The target is the fibroblast growth factor receptor-like protein of Ptychodera flava, possibly a single domain of it.

Target sequence: MRSLTDNENIVSCLKELTTEVPLRFVQEYCHYGNLKSYLKKLDREATEMRELLLFSLDCAKGMCFLAEMQCVHRQLSARVVMVDGQKTCKISELGFSTAVMDQETYERMNKGTLPIRWMALESIDECLYTSATDVWSYGILLWEIFSFGINPYRGMNLKDVVSNVQQGYRLPMPNKCPEDVYSIMQKCWQEDPSCRPTFYDLVELLETSDTSTAGIQRLT

Starting nanobody (VHH), numbered sequentially along the chain: EVQLVESGGGLVQAGDSLRLSCTASGRTAAIGLIAWFRQAPGKEREFVSVIYRYSRITDYADSVRGRFSISADSAKNTVYLQMNSLKPEDTAVYYCAVGRFNENVDERSPSNYDHWGQGTQVTVSS

Structure prediction before any mutation:
């Protein structure tokens, strides 16, 4: 866990307690709470698309770190992304990742509570978790960001979500979302996992997006 | 396109230290690996050290482990190779290289690096 959080886009573990069950962690403070709640509080008319791209980019960079650690998050969504006082997004909830929890324990602990709306088809159908399944979830996270925190597939029950996605249905472009950003989401939701971008591809696509003309650089 | 500029090479005595720098510019967004390789006269290019862009995980060839240290300054797009306790055997042209990360990458293989610097000469006299 300690080396797993040594990145500016991962919530830092400030202290860990040893060996006892349950394990206890002290994590860095994130002033604005989770990203989903933060997005819901934004004024849609006053929020610049560049700000949403910066959130998206922070998350993609955090996921690059996890990929380098050979860590599959398995539960990526806006709710597990934290926003610090500098408005930097940081990936949290690593306790369910493949680095911390084996597959049997994960399935037992999440019985009946799997994050179906964020899961790639191969995770739903075959319980497969790879960096490519995290990329699918990242696409849903990107959709949440540009939808200002709306739940994915709002109005559909879980059975209908699975059935429709298996038949090729994908989330629509969010209102006023740039077309190039929606194209990035669609790349994340390709049925064949090998066709999906890597997180490094996603960083590049986001940094070269027309809506990110102010920058490859973060303003300070 | 990525451009890499090395600096810091030179002529030194055995036991001395040098610090090499590699500054990247251009389209650097997809870089996941930054490495140093070296090539001595009459030999093939060999791996020296690598740093992973986001995790800062490092690795070293056995011949330099404990003597060389790789680090990065992301604000300057610069990677450093601190070379301590230099030996005549370390004499080579040192190349900076960058490549993409994937889960199956052999970071020690030159074939996994897409862009290379021009090289900087390090000569260690006895």
């Amino acid at each position: 866990m300690r080396s797993l959080t040594d990145n500016e886009n991962i919530v830092s573990c400030l202290k860990e307690l040893t060996t006892e069950v349950p394990l206890r962690f002290v994590q860095e403070y994130c002033h604005y709470g989770n990203l989903k709640s933060y997005l819901k509080k934004l004024d849609r008319e006053a929020t610049e698309m560049r700000e949403l791209l910066l959130f998206s980019l922070d998350c993609a960079k955090g996921m690059c770190f996890l990929a380098e650690m050979q860590c599959v998050h398995r539960q990526l969504s806006a709710r597990v992304v934290m926003v610090d006082g500098q408005k930097t997004c940081k990936i949290s909830e690593l306790g369910f990742s493949t680095a911390v929890m084996d597959q049997e324990t994960y399935e037992r602990m999440n019985k009946g509570t799997l994050p179906i709306r964020w899961m790639a088809l191969e995770s739903i159908d075959e319980c497969l978790y790879t960096s490519a399944t995290d990329v699918w979830s990242y696409g849903i996270l990107l959709w949440e960001i540009f939808s200002f925190g709306i739940n994915p597939y709002r109005g559909m029950n879980l059975k209908d979500v699975v059935s429709n996605v298996q038949q090729g249905y994908r989330l629509p472009m969010p209102n006023k979302c740039p077309e190039d950003v929606y194209s990035i989401m669609q790349k994340c939701w390709q049925e064949d996992p090998s066709c999906r971008p890597t997180f490094y591809d996603l960083v590049e696509l986001l940094e070269t997006s027309d809506t990110s003309t102010a920058g490859i650089q973060r303003l300070t | 396109e990525v451009q890499l500029v090395e600096s810091g090479g030179g002529l030194v005595q055995a036991g001395d230290s040098l610090r090499l720098s590699c500054t990247a510019s251009g389209r650097t967004a997809a870089i996941g690996l930054i490495a140093w390789f070296r090539q001595a006269p009459g030999k093939e290019r060999e791996f020296v050290s690598v740093i992973y862009r986001y995790s800062r995980i490092t690795d070293y060839a056995d011949s330099v482990r404990g003597r060389f240290s790789i680090s990065a300054d992301s604000a300057k797009n610069t990677v450093y190779l601190q070379m301590n306790s230099l030996k005549p055997e370390d004499t080579a042209v040192y190349y900076c290289a960058v490549g993409r990360f994937n889960e199956n990458v052999d970071e020690r293989s030159p074939s996994n690096y897409d862009h290379w610097g021009q090289g900087t000469q390090v000569t260690v006299s006895s």

All structures and binding outcomes here are computed predictions, not measurements.

## Round 1: positions 32 and 100

Gly32 to Ser in CDR1 and Arg100 to Thr in CDR3 together reduced predicted binding. Gly32 had only grazed the target's Glu68 and Tyr200, while Arg100 formed a salt bridge with the target's Asp201. Both new side chains rested against Tyr200, but neutral threonine could not replace the charge pair. That loss may have mattered, though the two mutations were not separated. The starting design remained the parent.

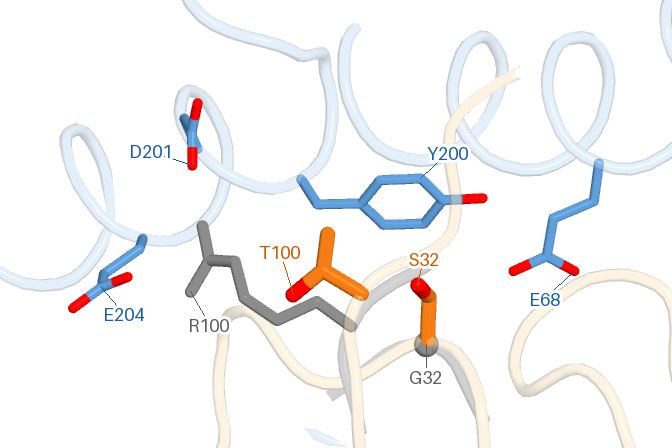
Gly32 to Ser and Arg100 to Thr near target Glu68, Tyr200, Asp201 and Glu204, with old side chains gray, new ones orange and target residues blue. Here and below, any dashes link polar atoms that lie close in one sampled model; some don't hold up in repeat predictions, and the text doesn't count them.

## Round 2: positions 27 and 101

With Arg27 to Phe in CDR1 and Phe101 to His in CDR3, the nanobody was predicted to bind much worse, and it could not be placed reliably on the target. Arg27 had paired with the target's Glu204, and Phe101 had lain against the target's Ala67, Glu68 and Tyr200. Removing the charge or making the ring smaller and more polar could each have been costly. Neither mutation was kept.

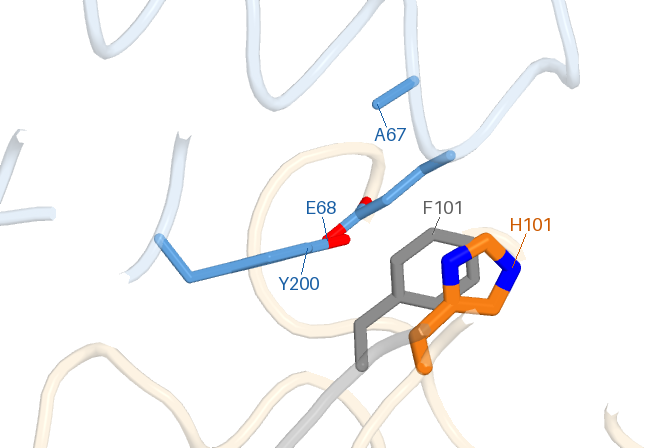
Phe101 to His beside target Ala67, Glu68 and Tyr200.

## Round 3: positions 53 and 54

Arg53 to Lys and Tyr54 to Lys, both in CDR2, were expected to reduce affinity sharply. No dependable binding geometry emerged, and the pair was dropped. Arg53 had merely brushed the target's Glu68. Tyr54, however, had nestled among the target's Lys61, Cys64, Phe65, Glu68 and Tyr200, with backbone hydrogen bonds to Asn7 and Glu68. A flexible, charged lysine probably fills that site poorly, although the change at 53 may have contributed.

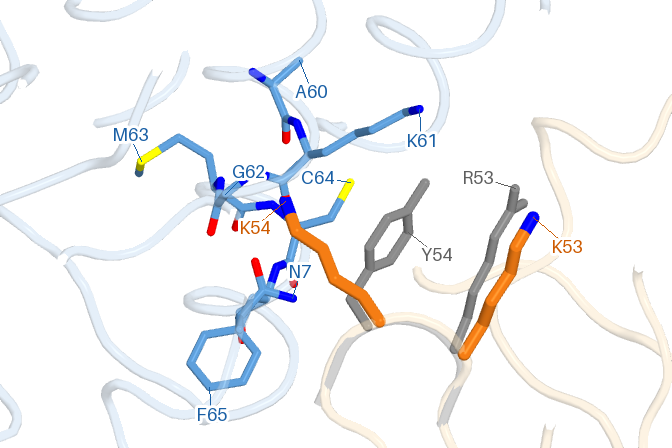
Arg53 to Lys and Tyr54 to Lys overlaid on the parent's pose, with target residues including Asn7, Lys61, Cys64 and Phe65.

## Round 4: position 56

Arg56 to Tyr in CDR2 left predicted binding essentially unchanged. Neither side chain made lasting contact with the target, which may explain why such different chemistry was tolerated. The nanobody's neighboring Ser55 and Ile57 lost their packing against the target's Met69 at no evident cost. The parent stayed as it was.

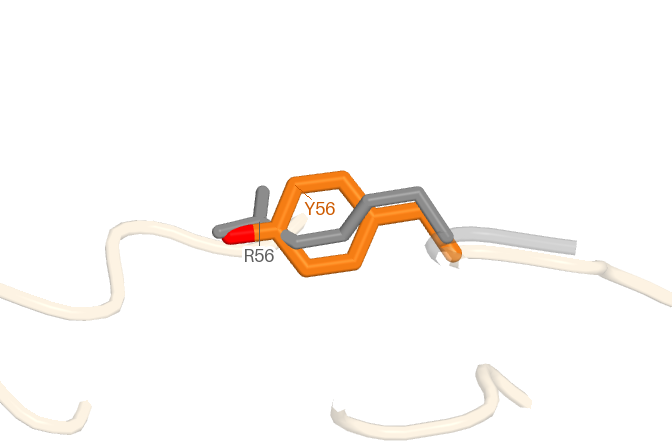
Arg56 to Tyr, with no target residue near enough to be drawn.

## Round 5: positions 52 and 53

Predicted binding fell steeply with Tyr52 to Asn and Arg53 to Thr in CDR2, leaving the complex too uncertain to interpret. Tyr52 had leaned on the target's Glu68, which Arg53 touched only lightly. Two short polar residues may have removed that packing or changed the shape of the loop leading into Tyr54. Both were discarded.

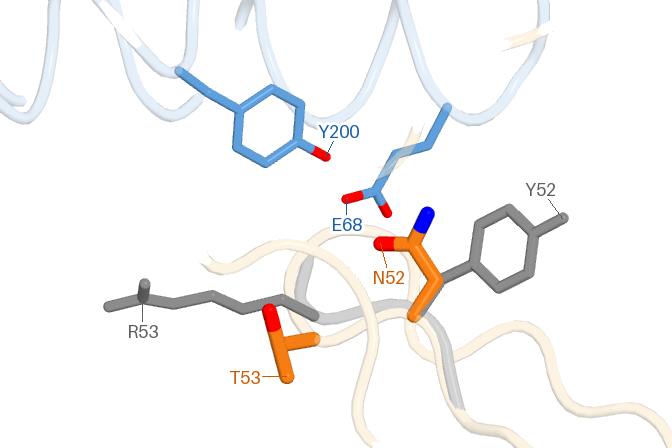
Tyr52 to Asn and Arg53 to Thr superposed on the parent's pose, near target Glu68 and Tyr200.

## Round 6: positions 30 and 55

The variant carrying Ala30 to Leu in CDR1 and Ser55 to Met in CDR2 was predicted to bind far worse. It had no credible placement and was set aside. Ala30 had skimmed the target's Tyr200 and Glu204. Ser55 had fitted against the target's Phe65, Glu68 and Met69, hydrogen bonding to Glu68 through both backbone and side chain. Methionine lacks the hydroxyl, and either bulkier residue might have crowded the interface.

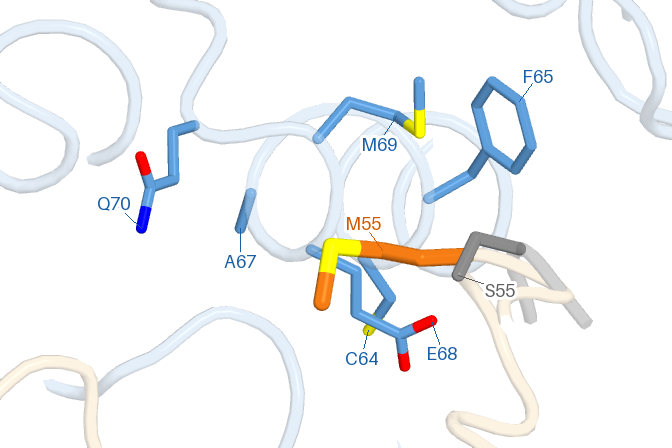
Ser55 to Met overlaid on the parent's pose, with target residues including Phe65, Glu68 and Met69.

## Round 7: position 32

Gly32 to Asn was expected to reduce affinity and was not kept. Where glycine had hardly reached the target, asparagine hydrogen bonded to its Glu68 and Tyr200 and packed against the latter. These added contacts do not explain the decline. Since the serine variant also lost ground, CDR1 may benefit from glycine's small size or backbone freedom here.

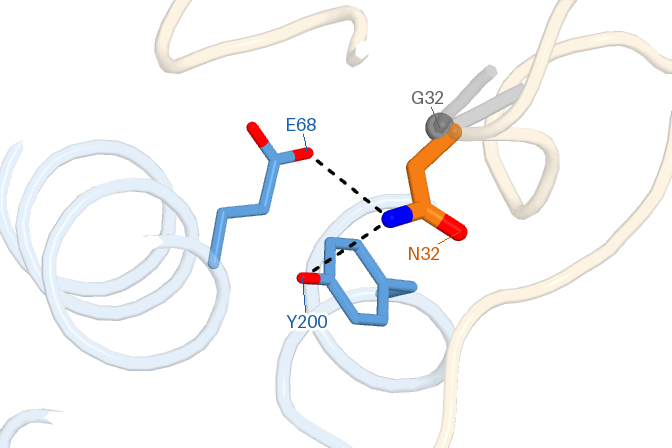
Gly32 to Asn beside target Glu68 and Tyr200.

## Round 8: positions 53 and 54

Arg53 to Leu with Tyr54 to Phe greatly reduced predicted binding, and the variant found no convincing position on the target. Phenylalanine retained the ring that had packed among the target's Lys61, Cys64, Phe65, Glu68 and Tyr200, but lacked its hydroxyl. Leucine removed a positive charge near the acidic Glu68. This round alone could not divide the cost between them, and the parent was retained.

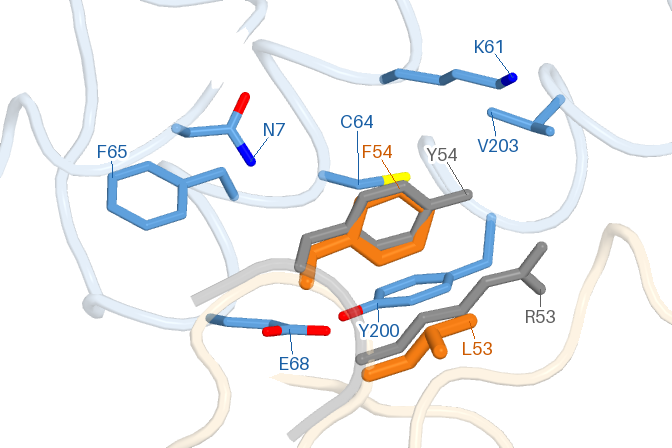
Arg53 to Leu and Tyr54 to Phe, with target residues including Lys61, Phe65, Glu68 and Tyr200.

## Round 9: position 54

On its own, Tyr54 to Phe was predicted to bind worse, so tyrosine stayed. Phenylalanine preserved the same packing partners and the backbone hydrogen bonds to the target's Asn7 and Glu68, so the contacts leave the hydroxyl's advantage unexplained. The loss was milder than in round 8. This suggests that Arg53 to Leu did additional harm there, despite arginine's faint contact with the target.

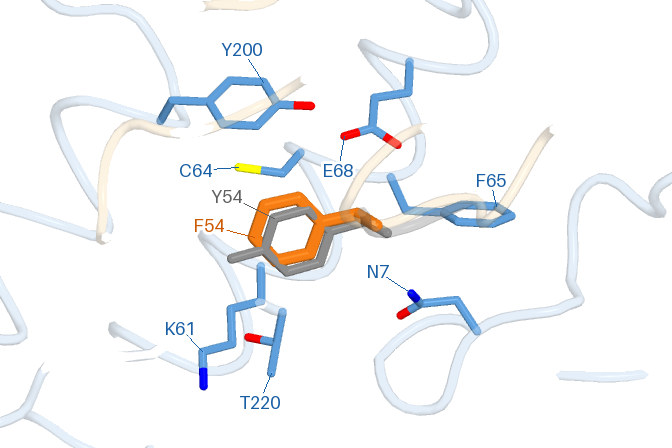
Tyr54 to Phe, with target residues including Asn7, Lys61, Cys64, Phe65, Glu68 and Tyr200.

## Round 10: position 52

Tyr52 to Leu improved predicted binding, and this variant became the parent. Leucine packed against the target's Glu68 as tyrosine had, and the nanobody's Arg53 gained a backbone hydrogen bond to that glutamate. A compact hydrophobic side chain may cover the glutamate's aliphatic stem while letting CDR2 settle more snugly against the helix.

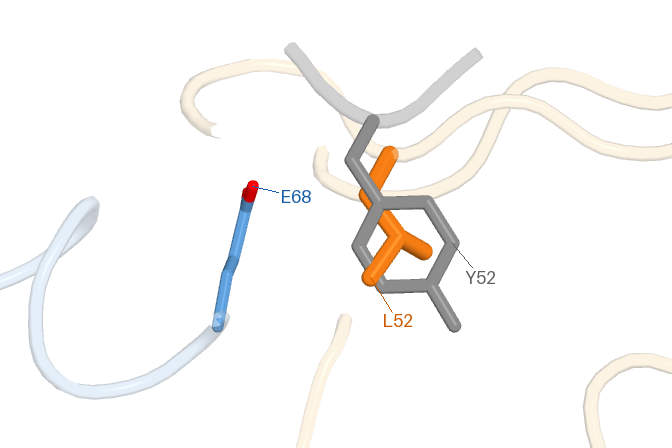
Tyr52 to Leu beside target Glu68.

## Round 11: positions 54 and 100

Combining Tyr54 to Asn with Arg100 to Leu was expected to reduce affinity severely, and the modeled complex was unreliable. In the new parent, Tyr54 still filled its site beside the target's Phe65 and Tyr200, and Arg100 formed salt bridges with the target's Asp201 and Glu204. Asparagine offers no ring and leucine no charge, so either could account for the drop. Neither was carried forward.

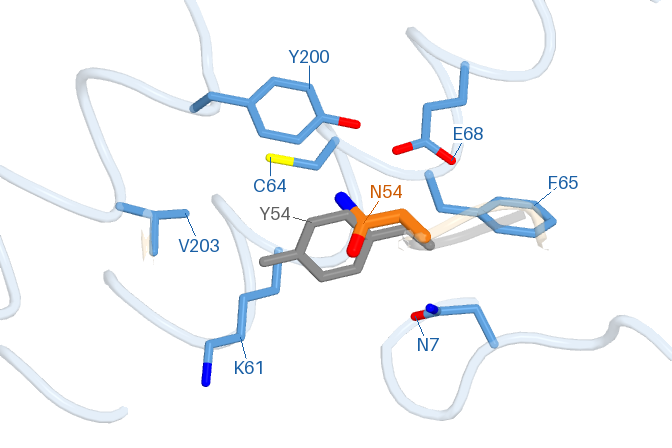
Tyr54 to Asn laid onto the parent's pose, with target residues including Lys61, Phe65, Glu68 and Tyr200.

## Round 12: position 52

Predicted binding was reduced by Leu52 to Arg. Arginine still packed against the target's Glu68 and added a hydrogen bond to its backbone, but formed no salt bridge with it. Meanwhile, the nanobody's Glu103 lost its hydrogen bond to the target's Ser131. The position seems to suit a compact nonpolar residue better than a long charged one, even beside an acid. Leucine was retained.

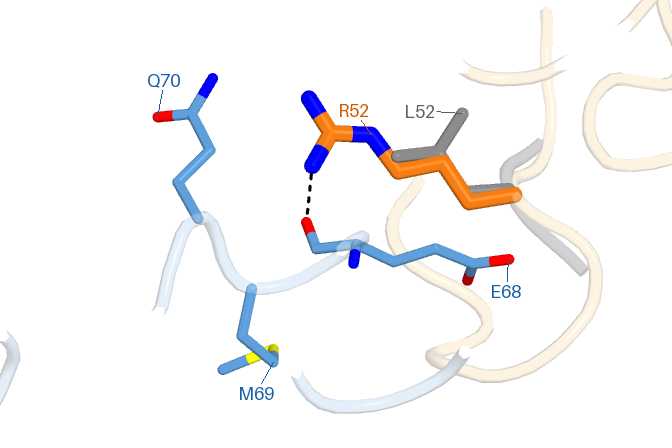
Leu52 to Arg near target Glu68, Met69 and Gln70.

## Round 13: position 55

The Ser55 to Asn variant was predicted to bind much worse, with no trustworthy arrangement on the target, and serine was kept. Asparagine can also donate hydrogen bonds, but it is larger and holds its polar group farther out. Together with the methionine variant, this suggests that the space against the target's Phe65, Glu68 and Met69 favors a small hydroxyl placed to reach Glu68.

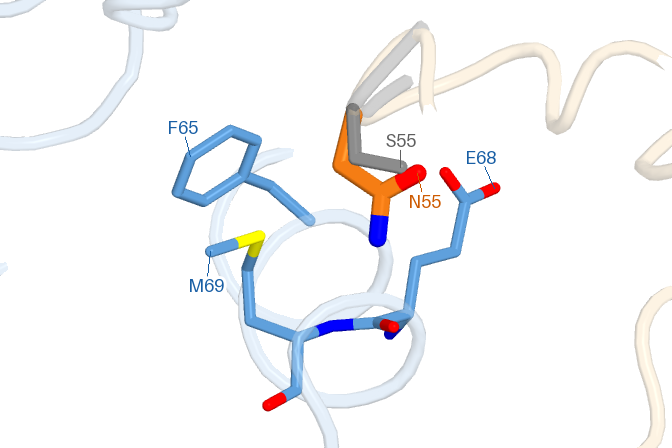
Ser55 to Asn superposed on the parent's pose, beside target Phe65, Glu68 and Met69.

## Round 14: positions 29 and 111

Ala29 to Gly in CDR1 and Ser111 to Ala in CDR3 were together expected to enhance affinity, and both entered the parent. Ala29 had rested on the target's Glu204, whereas glycine only skirted its Tyr200, Val203, Glu204 and Glu207. Position 111 made no persistent target contact before or after.

The nanobody's Ala30 gained a backbone hydrogen bond to Glu204, while its Arg100 lost the salt bridge to that residue and its Glu103 lost the bond to target Ser131. Glycine may have let CDR1 reposition, but an indirect effect of Ala111 cannot be excluded.

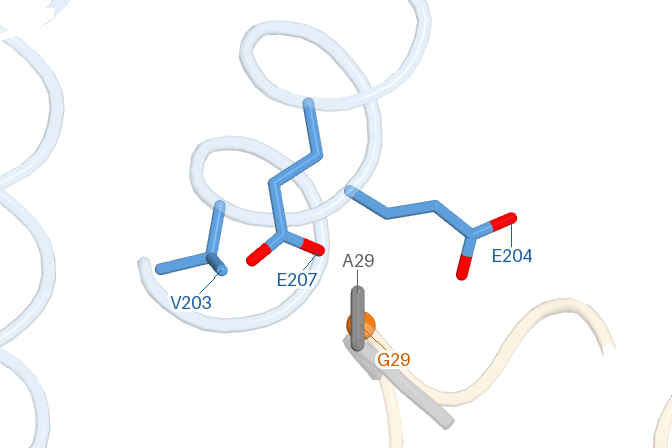
Ala29 to Gly near target Val203, Glu204 and Glu207.

## Round 15: positions 30 and 100

Ala30 to Ser with Arg100 to Lys made no appreciable difference to predicted binding, and the parent stood. Serine kept alanine's packing and backbone hydrogen bond with the target's Glu204 and added a side-chain bond, while the nanobody's Arg27 lost its salt bridge there. Lysine preserved the salt bridge to the target's Asp201. Either positive residue therefore appeared workable at 100, though opposing effects could have canceled.

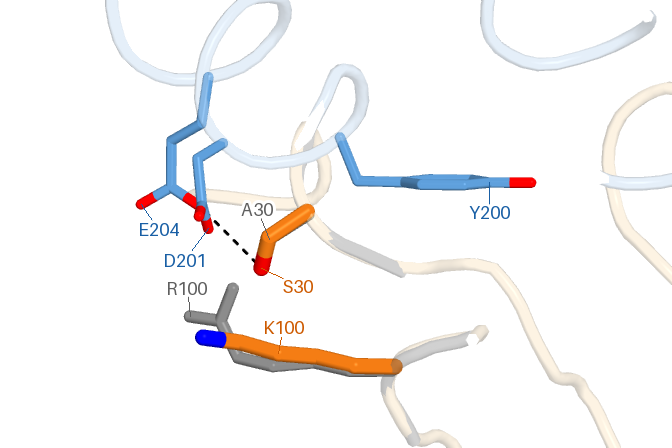
Ala30 to Ser and Arg100 to Lys near target Tyr200, Asp201 and Glu204.

## Round 16: positions 28 and 56

With Thr28 to Trp in CDR1 and Arg56 to Tyr, the nanobody was predicted to bind better and became the parent. Neither residue at 28 held a stable target contact. Arg56 had only grazed the target's Glu68, but Tyr56 packed against the target's Arg2, a partner better suited to an aromatic ring than to another positive charge. The nanobody's Ser55 also gained a backbone hydrogen bond to Arg2.

Elsewhere, the nanobody's Ala30 gained packing on target Tyr200, its Arg27 and Ala30 lost their bonds to Glu204, and its Phe101 left target Ala67. Tyr56 alone had been neutral in round 4, so the gain may have depended on Trp28 or the intervening mutations.

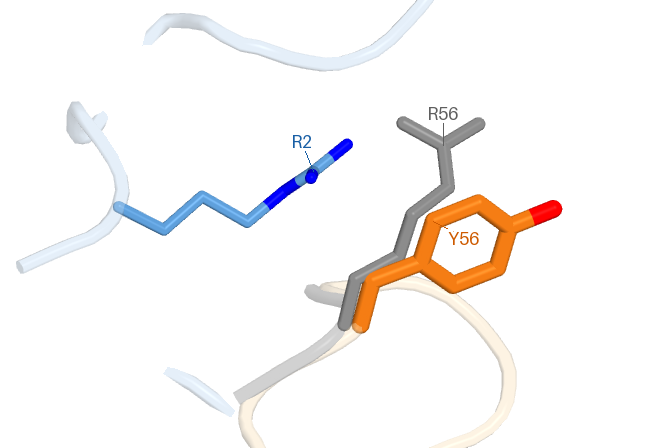
Arg56 to Tyr beside target Arg2.

## Round 17: position 100

Arg100 to Glu caused a large reduction in predicted binding and was not kept. The salt bridge to the target's Asp201 disappeared, and glutamate found no lasting partner, probably because Asp201 and nearby Glu204 repelled it. The nanobody's Ser55 also lost its backbone bond to target Arg2. Of all the replacements at 100, only positively charged lysine appeared in a variant that held its ground.

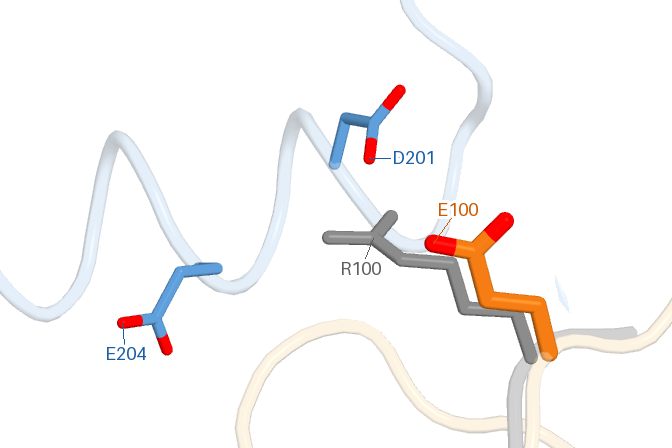
Arg100 to Glu near target Asp201 and Glu204.

## The final design

The best design came from round 16 and was predicted to bind far better than the start, with a confidently modeled interface. It carried Thr28 to Trp, Ala29 to Gly, Tyr52 to Leu, Arg56 to Tyr and Ser111 to Ala.

Final sequence: EVQLVESGGGLVQAGDSLRLSCTASGRWGAIGLIAWFRQAPGKEREFVSVILRYSYITDYADSVRGRFSISADSAKNTVYLQMNSLKPEDTAVYYCAVGRFNENVDERSPANYDHWGQGTQVTVSS

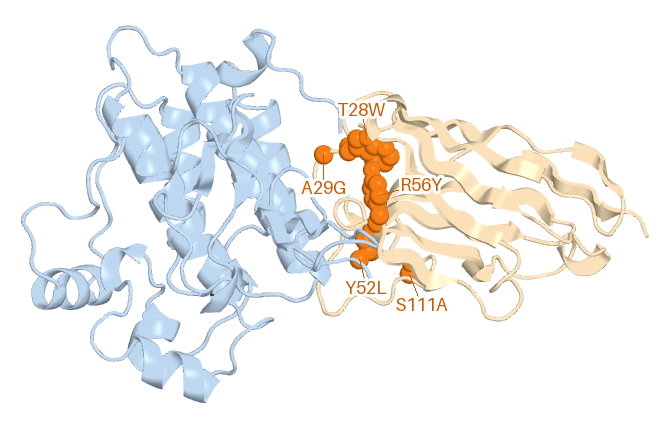
The final complex, with the target pale blue, the nanobody pale orange and side chains that differ from the start as orange spheres.

## What the predictions favor

The predictions favored a binder centered on the target's helical Glu68 and Tyr200. CDR2 carried most of the interface, with compact, hydrophobic Leu52 against Glu68, Arg53 bonding to it through the backbone, and small Ser55 supplying a hydroxyl. Tyrosine was preferred at 54, among the target's Lys61, Cys64, Phe65, Glu68 and Tyr200. In CDR3, position 100 called for a positive charge facing target Asp201, and Phe101 provided a ring against Glu68 and Tyr200.

CDR1 did best with small residues at 29, 30 and 32, although only 32 was changed alone. At the edges, the nanobody's Tyr56 met target Arg2, its Ile57 met Met69, and its framework Ser74 hydrogen bonded to the backbone of Thr220. The individual value of these contacts was not established.

The predictions argued against an acid at 100, replacing Tyr54, enlarging Gly32 or Ser55, and putting arginine at 52. With less certainty, they also disfavored replacing Arg53 or Phe101. Extra hydrogen bonds alone were a poor guide, since those added at 32 and 52 came with weaker predicted binding.